The site on this target, a NifU C-terminal domain-containing protein from the Terrabacteria group, posed a problem of mixed chemistry. Its helices interleave hydrophobic side chains with charged and polar ones, many of them acidic, so a binder had to cover greasy patches without stranding the polar groups beside them.

Target sequence: MKDKEIEKKINEVLDKIRPYLENDGGSVKFNRYENGVVYVTLVGACAGCPLASSTLEDGIETALVNEIPEVIKVINEN

Starting nanobody (VHH): QVKLQESGGGLVQPGESLTLSCAVSVRLMIRFVMGWYRQAPGKQREMVASITVLGRTEYLDSVKGRFTVSRDNTKNTVKLQMNSLKPEDTAIYYCNAGSRRGGEEENYWGQGTQVTVSS

Here is the predicted structure of the unmutated complex.
């Protein structure tokens, strides 16, 4: 599977979880995918809070890893 | 702290239905794959059903077609609809929340709810 196709799947997953992140006061922007790693930027009221950012990162990573076999981890580039 | 509380267990006759519910004390339940496990006396705990963040489900073969797992990520609840219950389904049922972060796995368990199907 090529990186463009994987990126399409990543964005589909992010689109589906984004409403739940927004209900918690945050959101996510996709930056890029490289070698099994998804790079994102957390945005919104909780982006600067370490515990809230960790919770959002866990949710995003769990969703991506469970839905897309090629994904290994997620990195927040704030 | 992640706290899980099951409810809905009870005593029923064969062929009847029960709905188990699990209330999850967290801000974002989307960080977890949710599951139902059961343990009968003298047996190992076994996975009954699991449901991913986006709603993909898996079931123990012996319950397929009879049990349905669902989750409400807004209300932080997970439900197990159990139809056509059999005496073999008698067990303590546990709600489970699992997550993976940076190669680490976290699992949280409820206290369990008893389901008894009379023979």
């Amino acid at each position: 599977m090529k990186d463009k196709e994987i990126e399409k799947k990543i964005n589909e997953v992010l689109d589906k979880i984004r409403p739940y992140l927004e209900n918690d006061g945050g959101s996510v922007k996709f930056n890029r995918y490289e070698n099994g790693v998804v790079y994102v930027t957390l945005v919104g009221a909780c982006a600067g809070c370490p515990l809230a950012s960790s919770t959002l990162e866990d949710g995003i990573e769990t969703a991506l890893v469970n839905e897309i076999p090629e994904v290994i981890k997620v990195i927040n580039e704030n | 702290q992640v706290k899980l509380q099951e409810s809905g267990g009870g005593l029923v006759q064969p062929g009847e239905s029960l709905t188990l519910s699990c209330a999850v004390s967290v801000r974002l339940m989307i960080r977890f794959v949710m599951g139902w496990y059961r343990q009968a006396p003298g047996k190992q705990r076994e996975m009954v059903a699991s449901i991913t963040v986006l709603g993909r489900t898996e079931y123990l073969d012996s319950v397929k077609g009879r049990f349905t797992v669902s989750r409400d990520n807004t209300k932080n609840t997970v439900k197990l609809q159990m139809n056509s219950l059999k005496p073999e389904d008698t067990a303590i049922y546990y709600c489970n929340a699992g997550s993976r972060r940076g190669g680490e796995e976290e699992n949280y368990w409820g206290q369990g709810t008893q389901v008894t199907v009379s023979s």

Numbering runs sequentially along each chain, with no antibody scheme. Nothing was measured experimentally; all structures and binding effects are computational predictions.

At the start, the nanobody's CDR1 reached across target Y20, D24, D58 and N66, CDR2 covered V13, K16, A63 and E67, and CDR3 met D58 and E61. Framework residue N73 also lay against target Y20. Each variant was built on the working design, the best so far, and compared with it. Swaps always refer to the nanobody.

## Variant 1: V33T

V33T in CDR1 left predicted binding about the same. Valine had rested against target N66, and the similarly shaped threonine hydrogen-bonded to it, while binder L54 picked up target I17. The new bond may only have repaid the cost of taking water away from a hydroxyl. The swap was not kept.

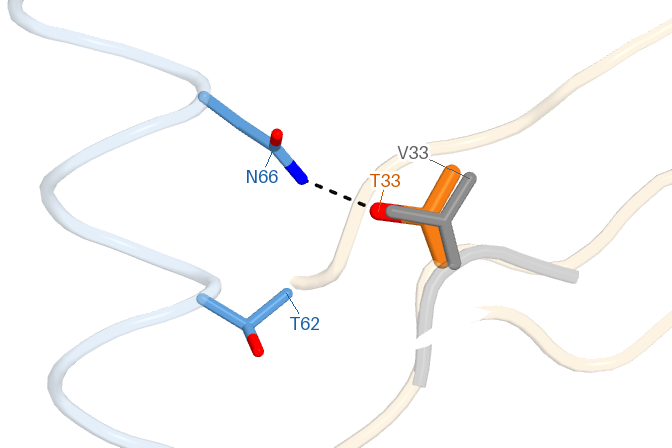
V33T beside target T62 and N66, with the old side chain gray, the new one orange and target residues blue. Dashes in these pictures mark polar contacts in a single prediction; the text goes by what most predictions agree on, which may be fewer bonds.

## Variant 2: L28V, T52K and L54I

Together, L28V, T52K and L54I underperformed in silico and were dropped. In CDR1, L28 had touched target D24 and T55; in CDR2, T52 had hydrogen-bonded to target E67, and L54 had covered V13, K16 and E67. The variant could not be placed reliably, so its contacts were unknown and no single swap could be blamed.

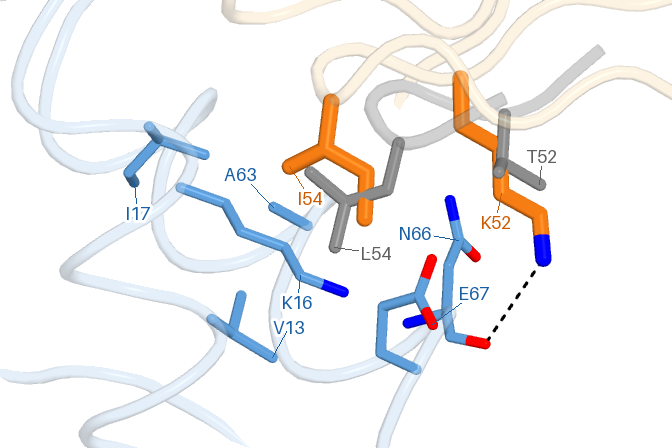
L54I and T52K near target V13, K16, I17, A63, N66 and E67.

## Variant 3: R101K

Swapping R101K into CDR3 made no appreciable difference in silico. Arginine had formed a salt bridge with target D58 and a hydrogen bond to target S54, whereas lysine merely lay against D58. A backbone bond to target E61 also passed from binder G102 to G103. The arginine's polar contacts apparently contributed little, but it stayed.

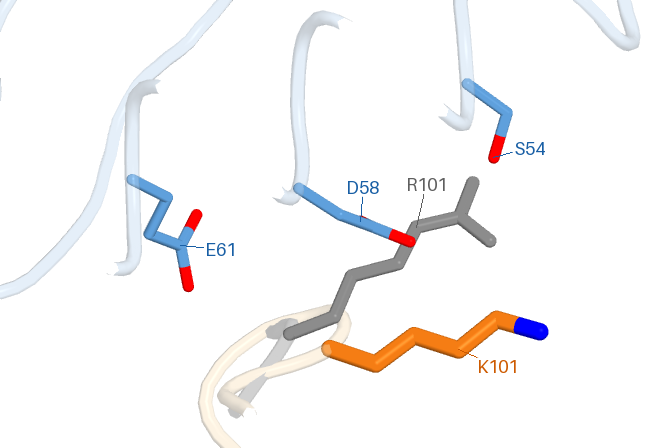
R101K with target S54, D58 and E61.

## Variant 4: S99R

S99R, also in CDR3, was expected neither to help nor to hurt. Serine had only grazed target T62, and arginine reached a salt bridge with D58. CDR1 contacts rearranged, however, and binder G102 lost its backbone bond to target E61. With binder R31 and R101 already paired to D58 in the starting design, another cation may have had little to add. Serine was retained.

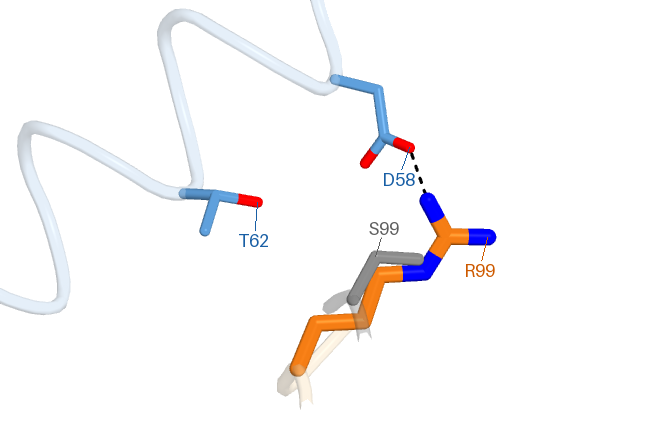
S99R alongside target D58 and T62.

## Variant 5: R31E, V33I and G102R

The combination of R31E, V33I and G102R was predicted to diminish binding. R31 had held target D58 through a salt bridge and T62 through a backbone bond, V33 had touched N66, and G102 had bonded to E61. No dependable binding mode emerged. Glutamate near the acidic D58 could have been repelled, but extra bulk at the other positions was also plausible as a cause. All were discarded.

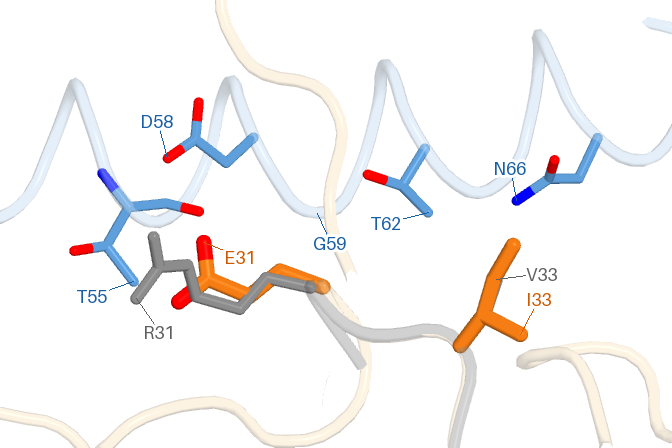
R31E and V33I, laid onto the earlier design's pose, near target T55, D58, G59, T62 and N66.

## Variant 6: R31S, V53T and L54M

A variant carrying R31S, V53T and L54M outperformed the working design in silico and replaced it. In CDR1, serine gave up the arginine's bonds to target D58 and T62 and settled against G59. In CDR2, threonine preserved valine's contact with A63, while methionine still covered V13, K16 and E67 and added a backbone bond to E67. Binder I30 also gained target K16.

A flexible methionine and a smaller residue at 31 may have let the loops seat more closely. The credit could not be divided, but the R31 salt bridge was evidently dispensable in this combination.

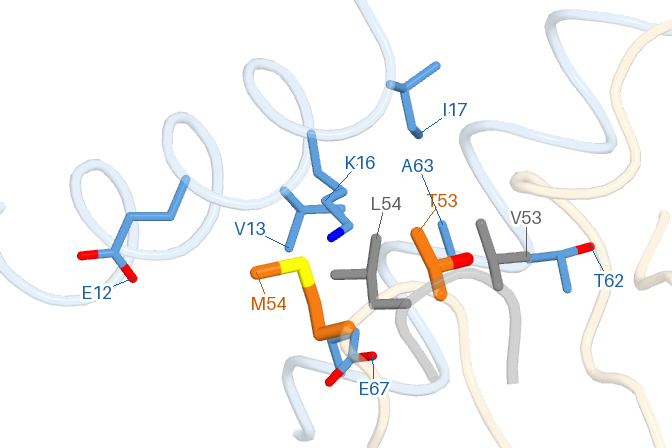
L54M and V53T among target E12, V13, K16, I17, T62, A63 and E67.

## Variant 7: S31T, V33E and M54L

S31T, V33E and M54L were jointly expected to hurt, and none was kept. Threonine still touched target G59, and glutamate hydrogen-bonded to N66. Leucine covered V13, K16 and E67 but lacked the backbone bond to E67, and binder I30 lost target K16. That reversal fitted a preference for methionine at 54, although adding a carboxylate against an acidic surface could equally have been the cost.

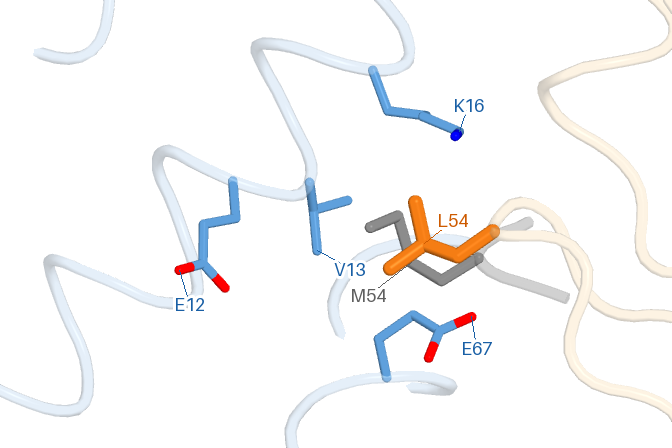
M54L against target E12, V13, K16 and E67.

## Variant 8: T53L

On its own, T53L underperformed in silico. Threonine had sat against target A63; leucine reached K16 and I17 instead, and the nanobody shifted. Despite some new CDR1 contacts, binder R27 lost its salt bridge to target D24, I30 left K16, and V33 left N66. The space probably suited a compact side chain such as valine or threonine, and T53 stayed.

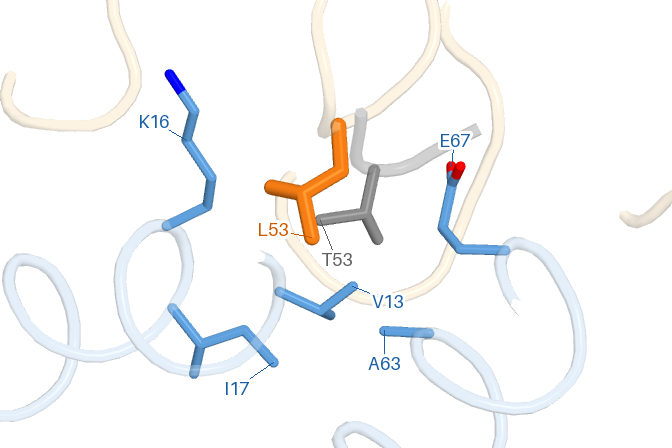
T53L amid target V13, K16, I17, A63 and E67.

## Variant 9: G98L

G98L in CDR3 was predicted to boost binding and joined the working design. Glycine had scarcely reached target T62, and leucine only brushed T62 and N66, so direct contact explained little. Its neighbour S99, however, gained a hydrogen bond to target T62. Replacing a flexible glycine may have steadied the loop in a useful conformation.

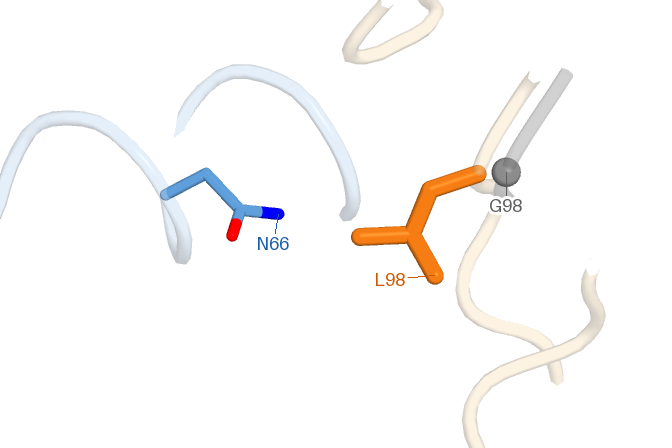
G98L near target N66.

## Variant 10: E104R

The charge reversal E104R had no clear effect on predicted binding and was set aside. Neither side chain at this CDR3 position held a lasting contact with the target, although binder R56 lost its salt bridge to target E67. Positive charge away from the interface seemed to offer little.

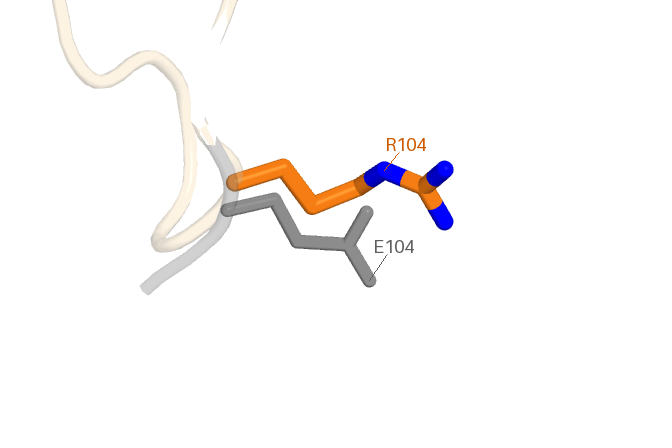
E104R, with no target residue close enough to be drawn.

## Variant 11: I30T

I30T was expected to hurt badly. In CDR1, isoleucine had lain against target K16 and Y20, and with threonine the complex could no longer be modelled with confidence. The lysine's carbon chain and the tyrosine ring offer a nonpolar surface, where a hydroxyl would probably lose water without finding a partner. The working design kept I30.

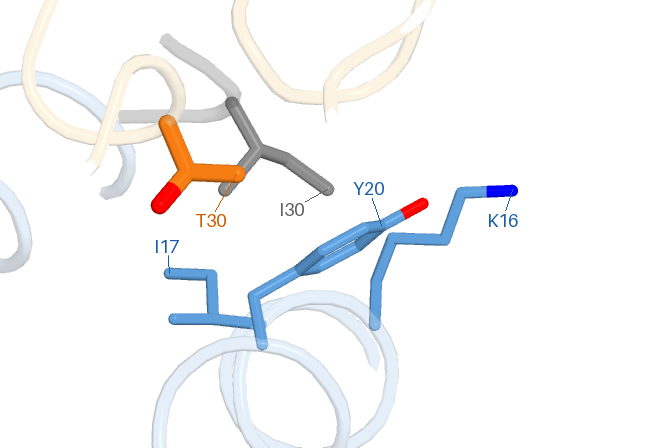
I30T facing target K16, I17 and Y20.

## Variant 12: L28F

With L28F, the design performed about the same in silico. Leucine was by then touching target Y20, and the phenyl ring extended to L21, D24 and L56 as well. This part of CDR1 evidently had room for an aromatic, but the broader contact brought no predicted gain, and the swap was not adopted.

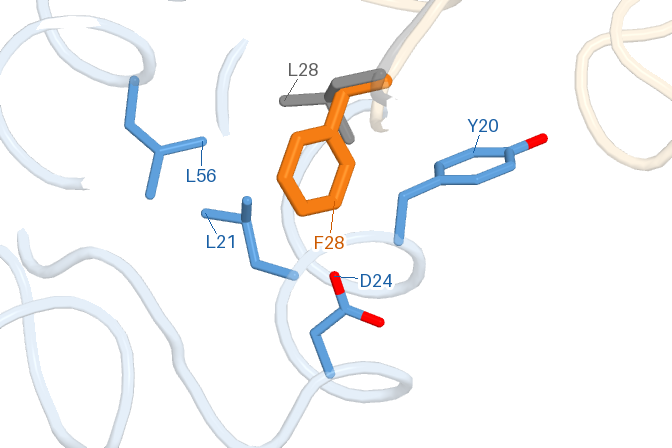
L28F beside target Y20, L21, D24 and L56.

## Variant 13: R100Y

R100Y in CDR3 was predicted to diminish binding sharply and was rejected. Tyrosine preserved the arginine's backbone bond to target T62 and its contact with T62 and V65, and even added N66. Elsewhere, binder S99 lost its hydrogen bond to T62, and M54 lost target E12. The rigid ring may have disturbed the loop, and the swap removed a positive charge from an acidic neighbourhood.

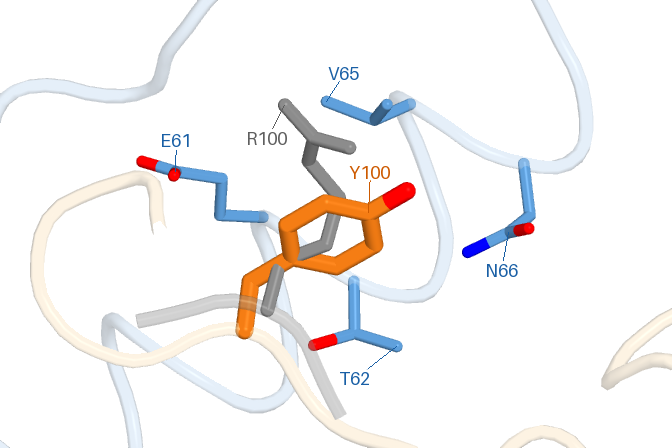
R100Y with target E61, T62, V65 and N66.

## Variant 14: V33T

In this background, V33T underperformed by a wide margin in silico, so valine stayed. Threonine again hydrogen-bonded to target N66, and binder G102 gained a backbone bond to E61, but the bond from S99 to target T62 disappeared. The same swap had been neutral in the starting design, which lacked that bond. Its cost therefore seemed to depend on context, perhaps on the CDR3 arrangement that came with L98.

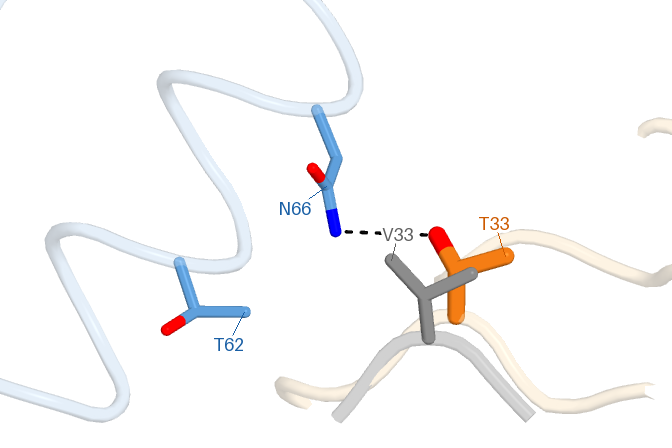
V33T next to target T62 and N66.

## Variant 15: I30V

Trimming the side chain with I30V was expected to help, and the swap was carried forward. Valine retained target K16 and Y20 and also reached I17. Binder T53 gained K16, while L28 moved off Y20. The smaller residue may have let CDR1 nestle closer to the helix. Since threonine has nearly the same shape and had fared so poorly, nonpolar character appeared to be the requirement.

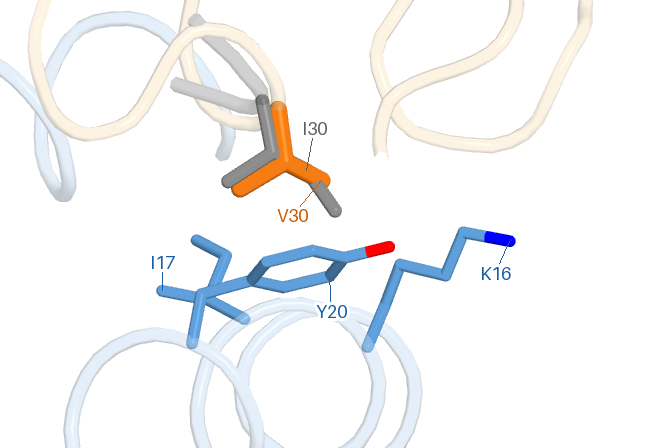
I30V against target K16, I17 and Y20.

## Variant 16: L28F

Alongside V30, L28F left predicted binding essentially unchanged. Leucine now rested on target I17 and L21, whereas phenylalanine spread over Y20, L21, D24 and L56, and binder V30 lost I17. Gains and losses may have cancelled, and leucine remained.

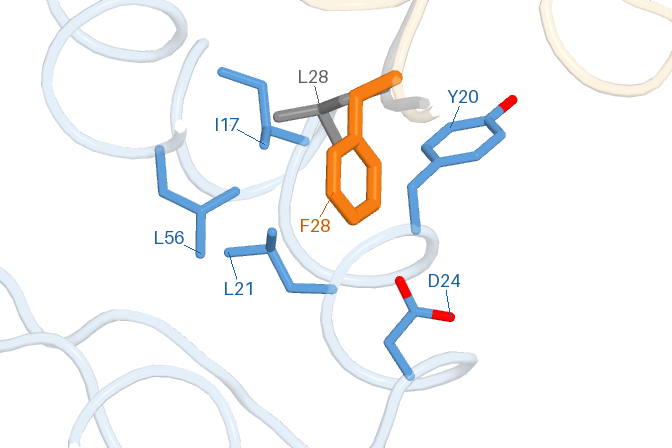
L28F among target I17, Y20, L21, D24 and L56.

## Variant 17: R100Y

Made on this working design, R100Y was expected to hurt severely and was discarded. Arginine now formed a salt bridge with target E61. Tyrosine lost that while keeping T62 and V65, and binder R101 gained contact with target D58. The bridge could not be the whole explanation, because the earlier R100Y had fared badly with no bridge to lose. Both variants removed the positive charge and broke the bond from binder S99 to target T62.

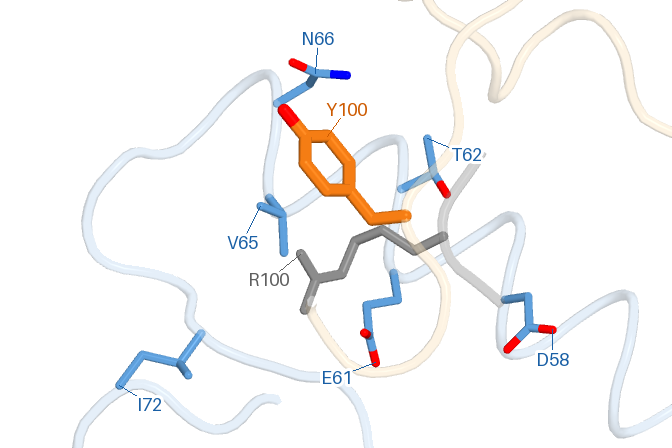
R100Y near target D58, E61, T62, V65, N66 and I72.

## What the predictions favored

The best design overall was variant 15, which combined I30V, R31S, V53T, L54M and G98L. It far outperformed the starting nanobody in silico, with a confidently modelled interface.

Final sequence: QVKLQESGGGLVQPGESLTLSCAVSVRLMVSFVMGWYRQAPGKQREMVASITTMGRTEYLDSVKGRFTVSRDNTKNTVKLQMNSLKPEDTAIYYCNALSRRGGEEENYWGQGTQVTVSS

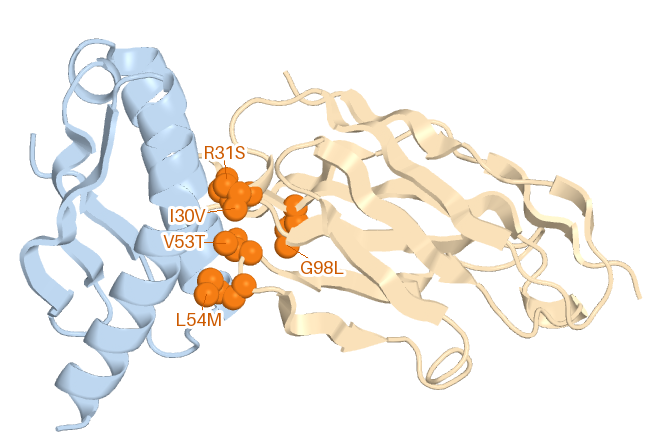
The whole final complex, with the target pale blue, the binder pale orange and the side chains that differ from the start as orange spheres.

The predictions favored a small nonpolar residue at binder position 30, against target K16, I17 and Y20, with either leucine or phenylalanine at 28. CDR2 did best with a compact residue at 53 over target A63 and methionine at 54 across E12, V13, K16 and E67. T53, M54 and S31 were supported only as a set. Around this core, binder R27 paired with target D24, T52 bonded to E67, and R56 bonded to the backbone of N66.

On the other helix, the predictions favored valine at binder position 33 against target N66, leucine at 98, S99 bonded to target T62, and arginine at 100 beside E61 and V65. They argued against a hydroxyl at 30, a longer side chain at 53, tyrosine at 100 and, in the later background, threonine at 33. Extra arginines at 99 or 104 brought no predicted gain, and added contacts were a poor guide when they disturbed those already in place.